# Designing a Minibinder Against a Phosphoesterase HXTX Domain-Containing Protein

Our target is the phosphoesterase HXTX domain-containing protein from Bacteria.

Target sequence: MENRTHNTAIVIIPPEDVWRPIQAIRQKHDRKLRRWMPHITLIYPFRPQSEFERAAEELAPVCRTIQPFDVELVTFRIFEHGKGYYTVWLAPEPEEPLLDLHAAVWTAVSRQDEFAPVIGRFKPHLSVGQARGTASMVKLVDELQADWTPVRFAVSAVHLIWRGNGRDDAFRIAKSLPLDER

Starting binder: MEEELEELIFELILKFFKKNPGSEIFREDFIEYVLEELKELREEFGFFGISEETVREIVEDVVDDFLDHYGEP

Computed backbone of the complex, before any changes:
Amino acid sequence: MENRTHNTAIVIIPPEDVWRPIQAIRQKHDRKLRRWMPHITLIYPFRPQSEFERAAEELAPVCRTIQPFDVELVTFRIFEHGKGYYTVWLAPEPEEPLLDLHAAVWTAVSRQDEFAPVIGRFKPHLSVGQARGTASMVKLVDELQADWTPVRFAVSAVHLIWRGNGRDDAFRIAKSLPLDER
Amino acid sequence: MEEELEELIFELILKFFKKNPGSEIFREDFIEYVLEELKELREEFGFFGISEETVREIVEDVVDDFLDHYGEP
């Protein structure tokens, strides 16, 4: 698929009743607060919004076969980008159902070689911000972890999200695909 | 114009990984790669009416968005 765009994605979104502690961190530390809701990315970039009806038709049968599952956001971790640039993120646990969900979603919509993972392995994560400088990053992670009460929620749907082309446009949900479709 | 530049930058990032699957790359390397690829399109930057400083800001924003979603190489 050569029609990938940076303004769409397939994501997991925590229910709004657990956003408050996450957004409190993101308000202070996440430059992307306005663009992205809290989320765990499954596929990014994805197809143009005009293809979402068809993408939903591809995903819905797969989603119906997958049982909803609980995850807990417990541990802050980092990605290192060199020269003291870091992403700070919450690690959802257990990972295995997320890895299975990602594989199922990927197979349903990204069977082409051009849809192969752009970067290595899928690593489930919920980004909460960016840090600059190793000492500052370590201090921030330690402080966040010390004050954090684990957040638990059910993964019961995946979402196709899109944004407009403006730099300030925020992602919005276009389609939601329930797991275990009763 | 800036929206078109963001799409171009993202396409350059994807082209990099298509040509170099599984490659490890750090933030500065992505930024420099994209800026180097954009040099031959320098006349198009002027065509877009976008300053060199604004181009760099947009490149950093797109690269940072990408890195926040794909993590460590």

Everything here is computed, not measured: a model predicted each complex, and each mutation's effect is the difference between the interface scores of two such predictions.

## Helix 1 against the target's N-terminal segment

We began on the binder's first helix with Glu7Gln/Phe17Ala. Glu7 hydrogen-bonded to the target's Thr5 and His6, and Phe17 rested on its Val118. The variant was superior by the score and became the running best. Gln7 kept both polar contacts and added a side-chain hydrogen bond to the backbone of Arg4, while Ala17 nearly lost Val118. A neutral amide may suit this polar stretch, though the two mutations were not separated.

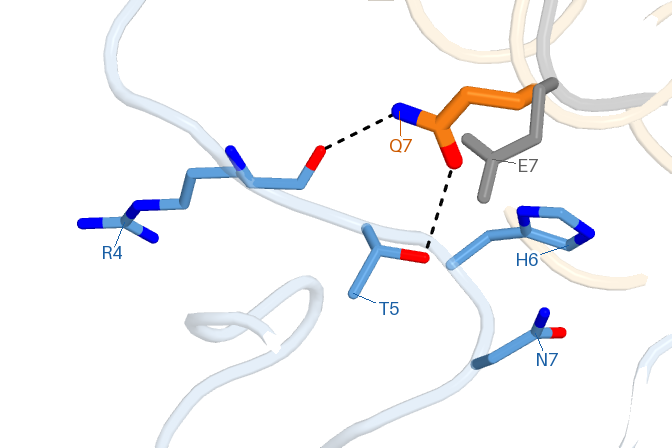
Close-up of Glu7Gln, with the old side chain in gray, the new one in orange and the target's Arg4, Thr5, His6 and Asn7 in blue. In every panel, a dashed line is a polar contact in that particular model; only those that persist from model to model count as bonds in the text.

## Helix 3 and the C-terminal loop

Next came Phe30Met/Asp61Tyr/Gly71Gln. Phe30, in helix 2, only grazed the target's Ile119. Asp61, in helix 3, formed salt bridges with Lys32 and Arg35, and Gly71, in the closing loop, made slight contact with Phe79 and Ile119. Predicted affinity decreased sharply, so the running best stood. Tyr61 still lay against Lys32 and Arg35 but had no charge to offer them, a likely part of the loss. Gln71 did gain contacts, with Phe122 and the backbone of Lys123.

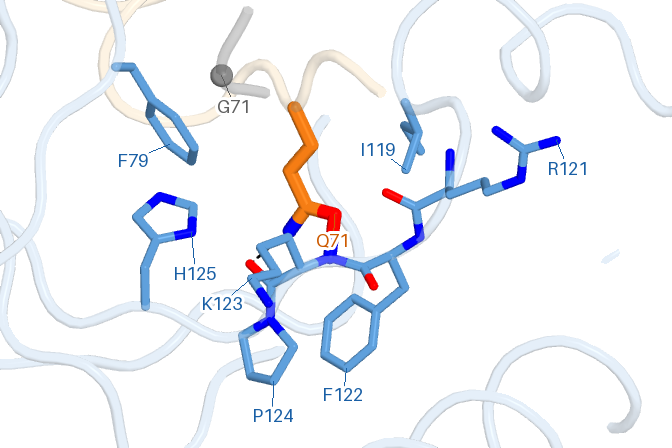
Close-up of Gly71Gln, with the target's Phe79, Ile119, Arg121, Phe122, Lys123, Pro124 and His125.

The following variant was Phe10Met/Arg27Val/Asp61Gln/His69Glu. Phe10 sat against the target's His6, Tyr44 and Pro45. Arg27 touched His81 and Tyr85, Asp61 held its two salt bridges, and His69 nestled among Trp36, His39, Thr41 and Tyr44. The modelled interaction got much weaker, and the running best was kept. Met10 preserved its contacts and Glu69 gained a salt bridge with Lys32, but Val27 lost Tyr85 and Gln61 lost Lys32. Once again, the missing charge at 61 may have contributed.

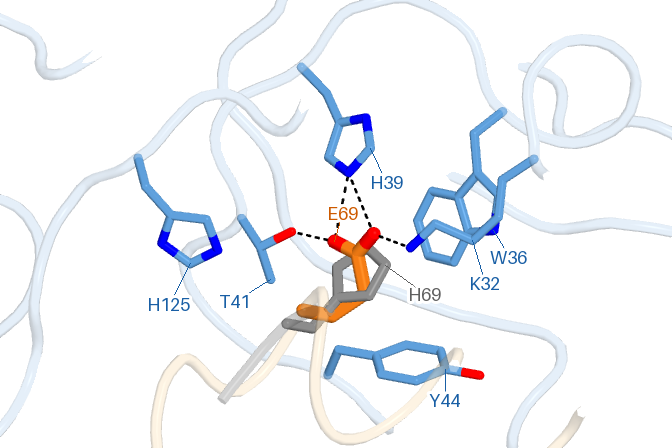
Close-up of His69Glu, with the target's Lys32, Trp36, His39, Thr41, Tyr44 and His125.

Then Leu14Phe/Asp68Ser. Leu14, in helix 1, lay against the target's Met1 and Val118. Asp68, in helix 3, used its side chain to hydrogen-bond with Thr87 and Gln130, and its backbone to reach His125 and Ser127. This variant was inferior by the score and was set aside. Phe14 moved to Pro45 and Phe115. Ser68 kept only the backbone bonds, perhaps because its side chain is shorter. Either change could have mattered.

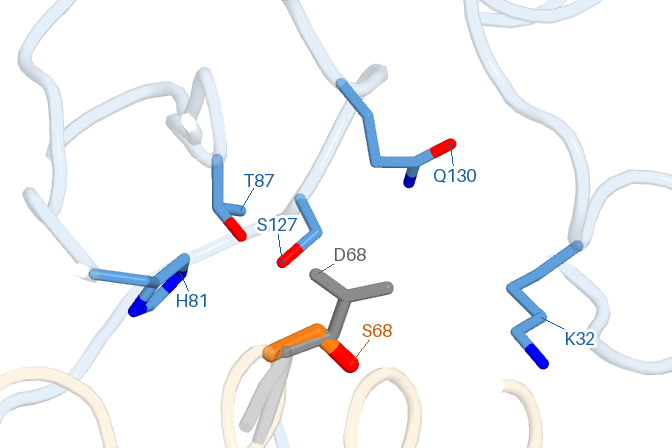
Close-up of Asp68Ser, with the target's Lys32, His81, Thr87, Ser127 and Gln130.

## The aromatic contacts at positions 10 and 26

Here the mutations were Phe10Leu/Phe26Trp/Glu57Asp. Phe10 still touched His6, Tyr44 and Pro45. Phe26, in the loop before helix 2, covered the target's His81 and Gly82, while Glu57 barely reached Arg167. Predicted affinity was essentially unchanged, so the running best stayed. Leu10 gave up Tyr44 but picked up Thr5, and Trp26 extended to Glu80. The simplest inference is that each replacement remained hydrophobic and large enough to fill its place.

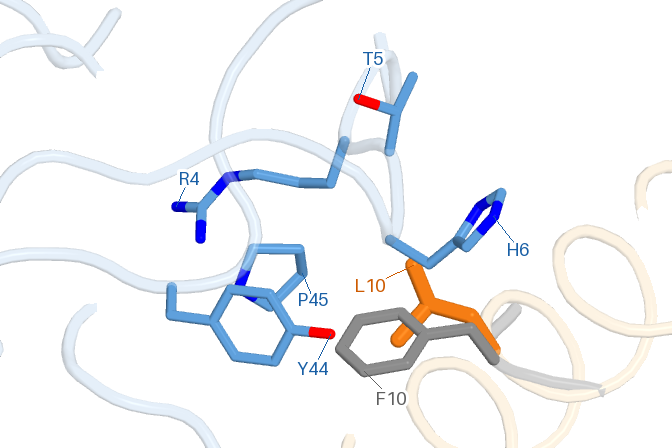
Close-up of Phe10Leu, with the target's Arg4, Thr5, His6, Tyr44 and Pro45.

What happens when position 26 becomes charged? The variant was Phe26Glu/Asp68Asn/Tyr70Phe/Gly71Lys. Phe26 and Asp68 had the contacts already described; Tyr70 rested on the target's Tyr44 and Ile119 and hydrogen-bonded to the backbone of Tyr44. The modelled interaction got weaker, and the running best held. Glu26 lost His81, Asn68 lost Thr87 and Gln130, and Phe70 lost its hydrogen bond. Lys71 settled on Phe79. Replacing an aromatic ring with a charged chain at 26 probably hurt, but the other changes cloud the picture.

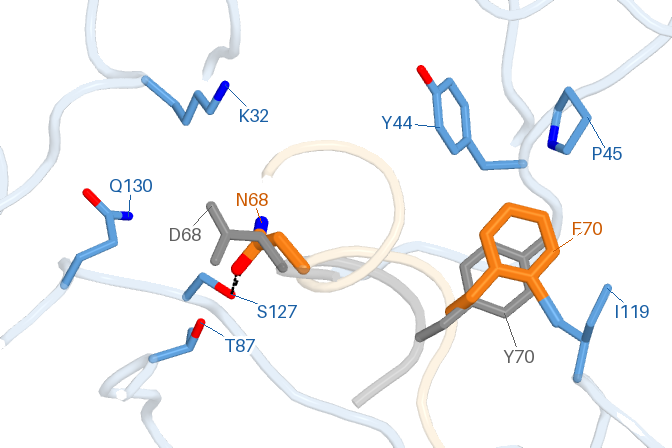
Close-up of Asp68Asn and Tyr70Phe, with the target's Lys32, Tyr44, Pro45, Thr87, Ile119, Ser127 and Gln130.

## Charges along helix 1 and helix 2

Glu6His/Gly71Leu/Pro73Met came next. Glu6 hydrogen-bonded to the target's His6 and formed a salt bridge with Arg163; Gly71 and Pro73 had only slight contacts. By the score, the variant was far inferior and was not carried forward. His6 of the binder kept only its packing against the target's His6, Leu71 moved onto Phe122, and Met73 found no steady partner. Losing the negative charge facing Arg163 may explain some of the drop.

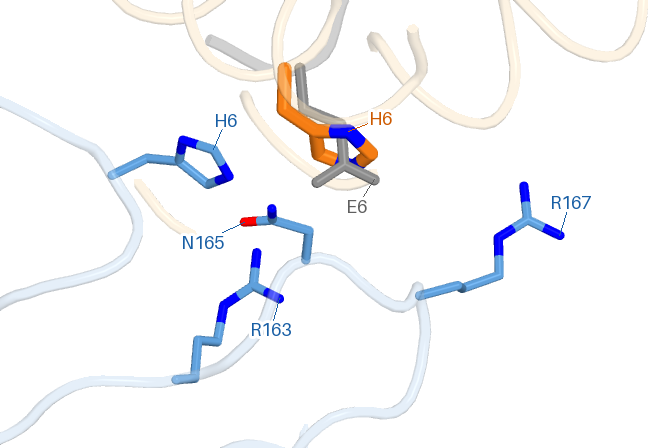
Close-up of Glu6His, with the target's His6, Arg163, Asn165 and Arg167.

The next variant combined Gln7Asp/Phe10Leu/Arg27His/Tyr70Arg. Gln7 bonded to Thr5, His6 and the backbone of Arg4; Phe10, Arg27 and Tyr70 were as before. Predicted affinity decreased by a large margin, leaving the running best in place. Asp7 lost Arg4, His27 lost its contact with His81's side of the site except for a backbone hydrogen bond, and Arg70 lost Tyr44. Binder Asp61 also traded Lys32 and Arg35 for Arg167. That reduced charge pairing may have contributed, but no single mutation can be blamed.

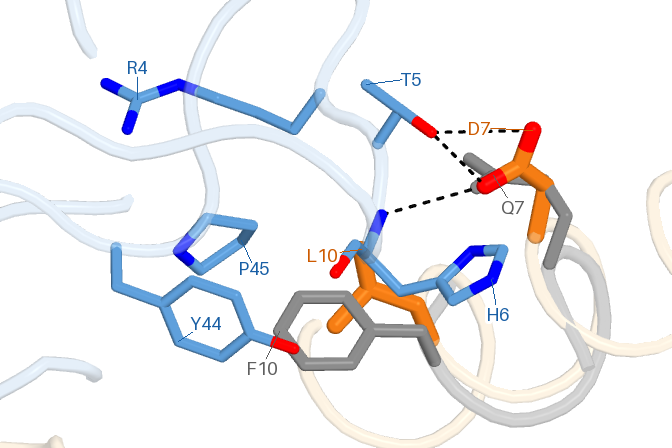
Close-up of Gln7Asp and Phe10Leu, with the target's Arg4, Thr5, His6, Tyr44 and Pro45.

## Positions 68 and 69 in helix 3

Now Phe10Leu/Lys18Glu/Asp68Ile/His69Glu. Lys18 had no steady contact. Asp68 held Thr87 and Gln130, and His69 sat among Trp36, His39, Thr41 and Tyr44. This variant scored better and became the running best. Glu18 reached Phe115 and Val118; Ile68 lay against Lys32 and Gln130, keeping a backbone bond to His125. Glu69 hydrogen-bonded to His39 and Thr41, which may have helped, although Glu6 lost its salt bridge with Arg163. The four mutations share the credit.

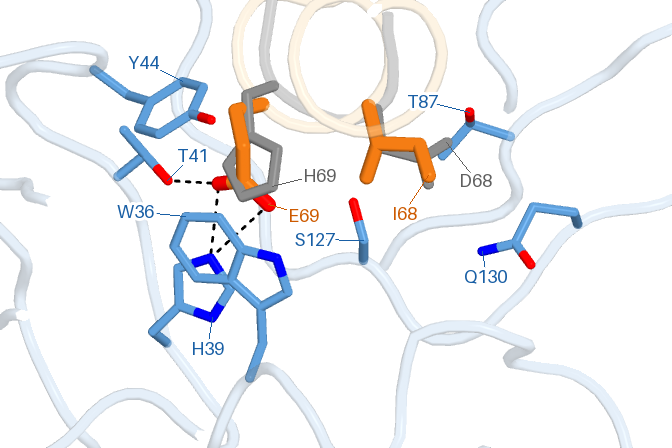
Close-up of His69Glu and Asp68Ile, with the target's Trp36, His39, Thr41, Tyr44, Thr87, Ser127 and Gln130.

On that new background came Glu3Ile/Glu57Lys/Glu69Gly. Glu3 hydrogen-bonded to the target's Asn165, Glu57 barely touched Arg167, and Glu69 had the contacts just described. The modelled interaction became far weaker, and the running best remained. Ile3 and Lys57 had no steady contacts, and Gly69 only brushed Thr41 and His125. Glycine has no side chain with which to replace Glu69's, a plausible part of the loss alongside Glu3's.

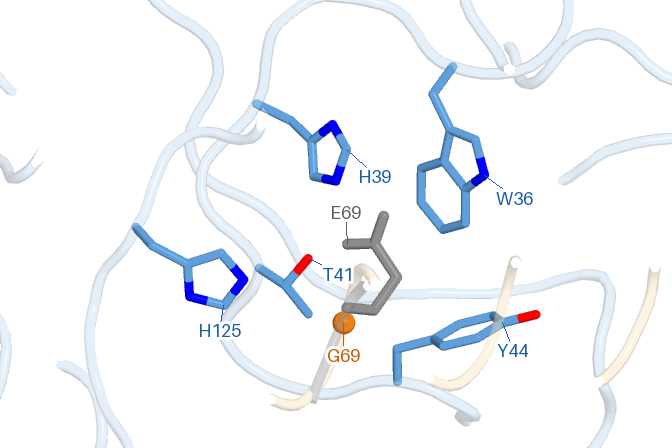
Close-up of Glu69Gly, with the target's Trp36, His39, Thr41, Tyr44 and His125.

## The loops, and polarity at 69

Phe26Ser/Gly71Val altered both loops. Phe26 covered His81 and Gly82; Gly71 barely met Phe79 and His125. The result was far inferior by the score, and the running best was retained. Val71 gained substantial contact, with Thr41, Leu42, His102 and Phe122, yet Ser26 scarcely touched its old partners. A small polar residue probably cannot stand in for the ring at 26, but Val71 may also have disturbed its surroundings.

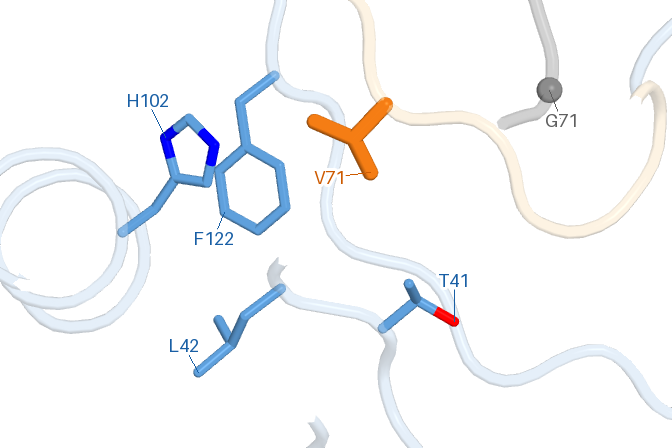
Close-up of Gly71Val, with the old binder laid onto the new pose and the target's Thr41, Leu42, His102 and Phe122.

Then Glu6Ala/Phe26Trp/Ile58Arg/Glu69Gln. Glu6 now touched only the target's His6, Ile58 barely met Arg167, and Phe26 and Glu69 kept their usual neighbors. The score hardly moved, so nothing was carried forward. Ala6 still rested on His6, and Trp26 added Glu80. Arg58 bonded to the backbone of Asn165 but sat near Arg35 and Arg163, which are also positive. Gln69 kept its hydrogen bonds to His39 and Thr41, suggesting that polarity matters more than charge there.

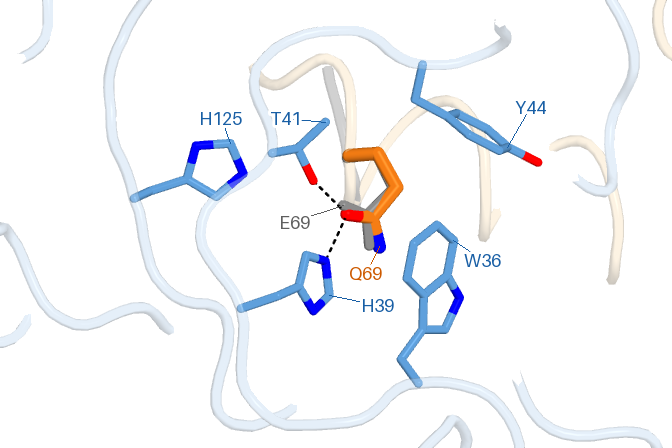
Close-up of Glu69Gln, with the target's Trp36, His39, Thr41, Tyr44 and His125.

## The core of helix 3 and its far end

Glu2Asp/Leu14Ile/Asp65Glu/Leu67Ala followed. Glu2 was free and Leu14 made slight contacts. Asp65 formed salt bridges with Lys32 and Arg35 and a hydrogen bond to Trp36, while Leu67 lay against His81. Predicted affinity fell steeply, and the running best stood. The whole pose shifted: Glu65 kept Lys32 but lost Arg35, and Ala67 touched nothing steadily. The lost charge pair may have contributed, but the shift prevents a clean assignment.

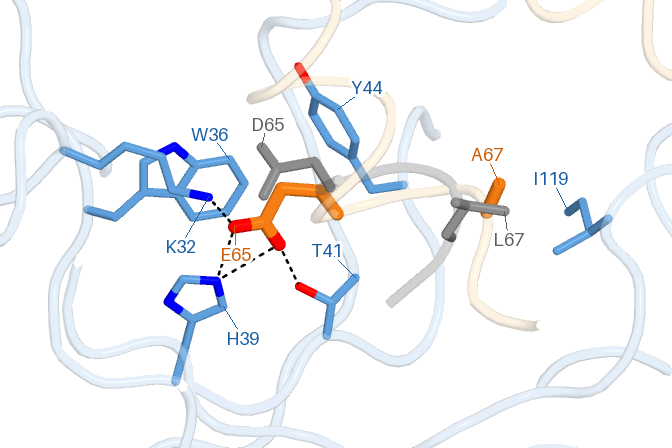
Close-up of Asp65Glu and Leu67Ala, with the old binder laid onto the new pose and the target's Lys32, Trp36, His39, Thr41, Tyr44 and Ile119.

Next, Glu11Gln/Tyr70Met/Glu72Leu. Glu11 had no steady contact, Tyr70 now touched only Ile119, and Glu72 rested on Phe79 and bonded to the backbone of Glu80. The modelled interaction got stronger, making this the running best. Gln11 bonded to the backbone of Arg4, Met70 lay against Val118, and Leu72 made a backbone hydrogen bond to His81. Nonpolar Met70 plausibly suits Val118, but the gain belongs to the set.

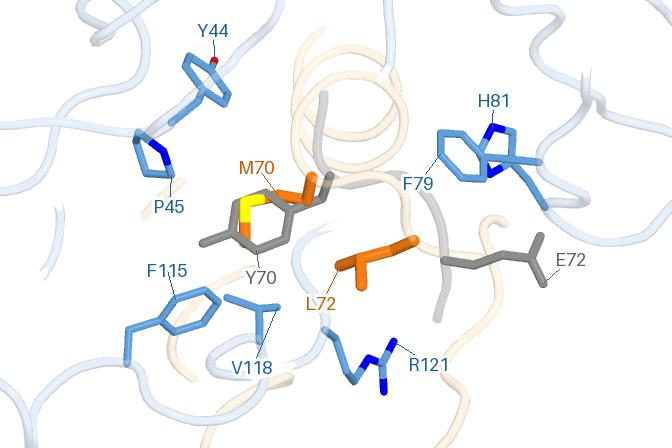
Close-up of Tyr70Met and Glu72Leu, with the target's Tyr44, Pro45, Phe79, His81, Phe115, Val118 and Arg121.

Would a larger side chain at 70 do more? The variant was Glu6Asn/Arg27Leu/Glu28Asp/Met70Trp. Glu6 met His6, Arg27 hydrogen-bonded to Tyr85, Glu28 barely touched Lys83, and Met70 lay on Val118. It was far inferior by the score and was dropped. Trp70 reached Tyr44, Phe115, Val118 and Ile119, and Asp28 gained a salt bridge with Lys83. However, Leu27 could not replace arginine's polar link to Tyr85, and Glu57 lost its salt bridge with Arg167. Those losses may outweigh the added contact.

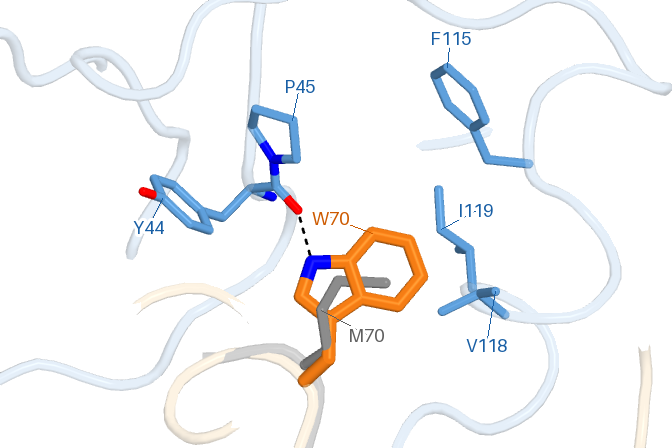
Close-up of Met70Trp, with the target's Tyr44, Pro45, Phe115, Val118 and Ile119.

Ile25Val/Phe26Trp returned to the loop before helix 2. Ile25 had no steady contact, and Phe26 covered His81 and Gly82. The score was about level, so the running best was unchanged. Val25 stayed free and Trp26 again added Glu80, while Leu67 lost His81. One aromatic residue probably serves much like another here.

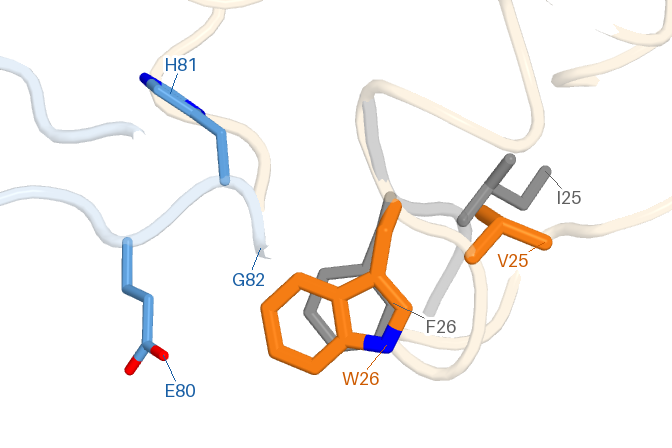
Close-up of Phe26Trp and Ile25Val, with the target's Glu80, His81 and Gly82.

## What this target wants from a binder

The overall best was the Glu11Gln/Tyr70Met/Glu72Leu variant, which also carried the mutations from the two earlier gains. Its predicted improvement over the starting design was large.

Final binder: MEEELEQLILQLILKFAEKNPGSEIFREDFIEYVLEELKELREEFGFFGISEETVREIVEDVVDDFLIEMGLP

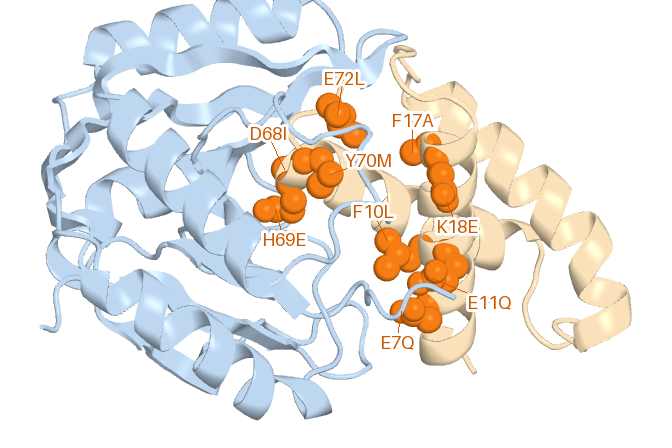
The whole final complex, with the target in pale blue, the binder in pale orange and the side chains that differ from the start shown as orange spheres.

The predictions favor acidic residues at 61 and 65 in helix 3, facing the target's Lys32 and Arg35. Both replacements of Asp61 and the one of Asp65 came in losing sets. At 69, they favor a polar side chain that reaches His39 and Thr41: Glu and Gln scored alike, while Gly appeared in a much weaker variant.

Position 26 favors an aromatic residue over His81 and Gly82. Trp was level with Phe each time, whereas Glu and Ser appeared in losing variants. Position 10 accepts Leu, and Arg27 is best left alone, since Val, His and Leu all came in much weaker combinations.

On helix 1, Gln7 and Glu3 are worth keeping for their polar contacts with the target's N-terminal segment and Asn165. At 68, Ile did well where Ser and Asn did not, and at 70 Met did well where Phe, Arg and Trp did not, always amid other changes. Gly71 is best left unfilled: Gln, Lys, Leu and Val all gained contacts, yet every set containing them lost. More contact alone did not predict a better score.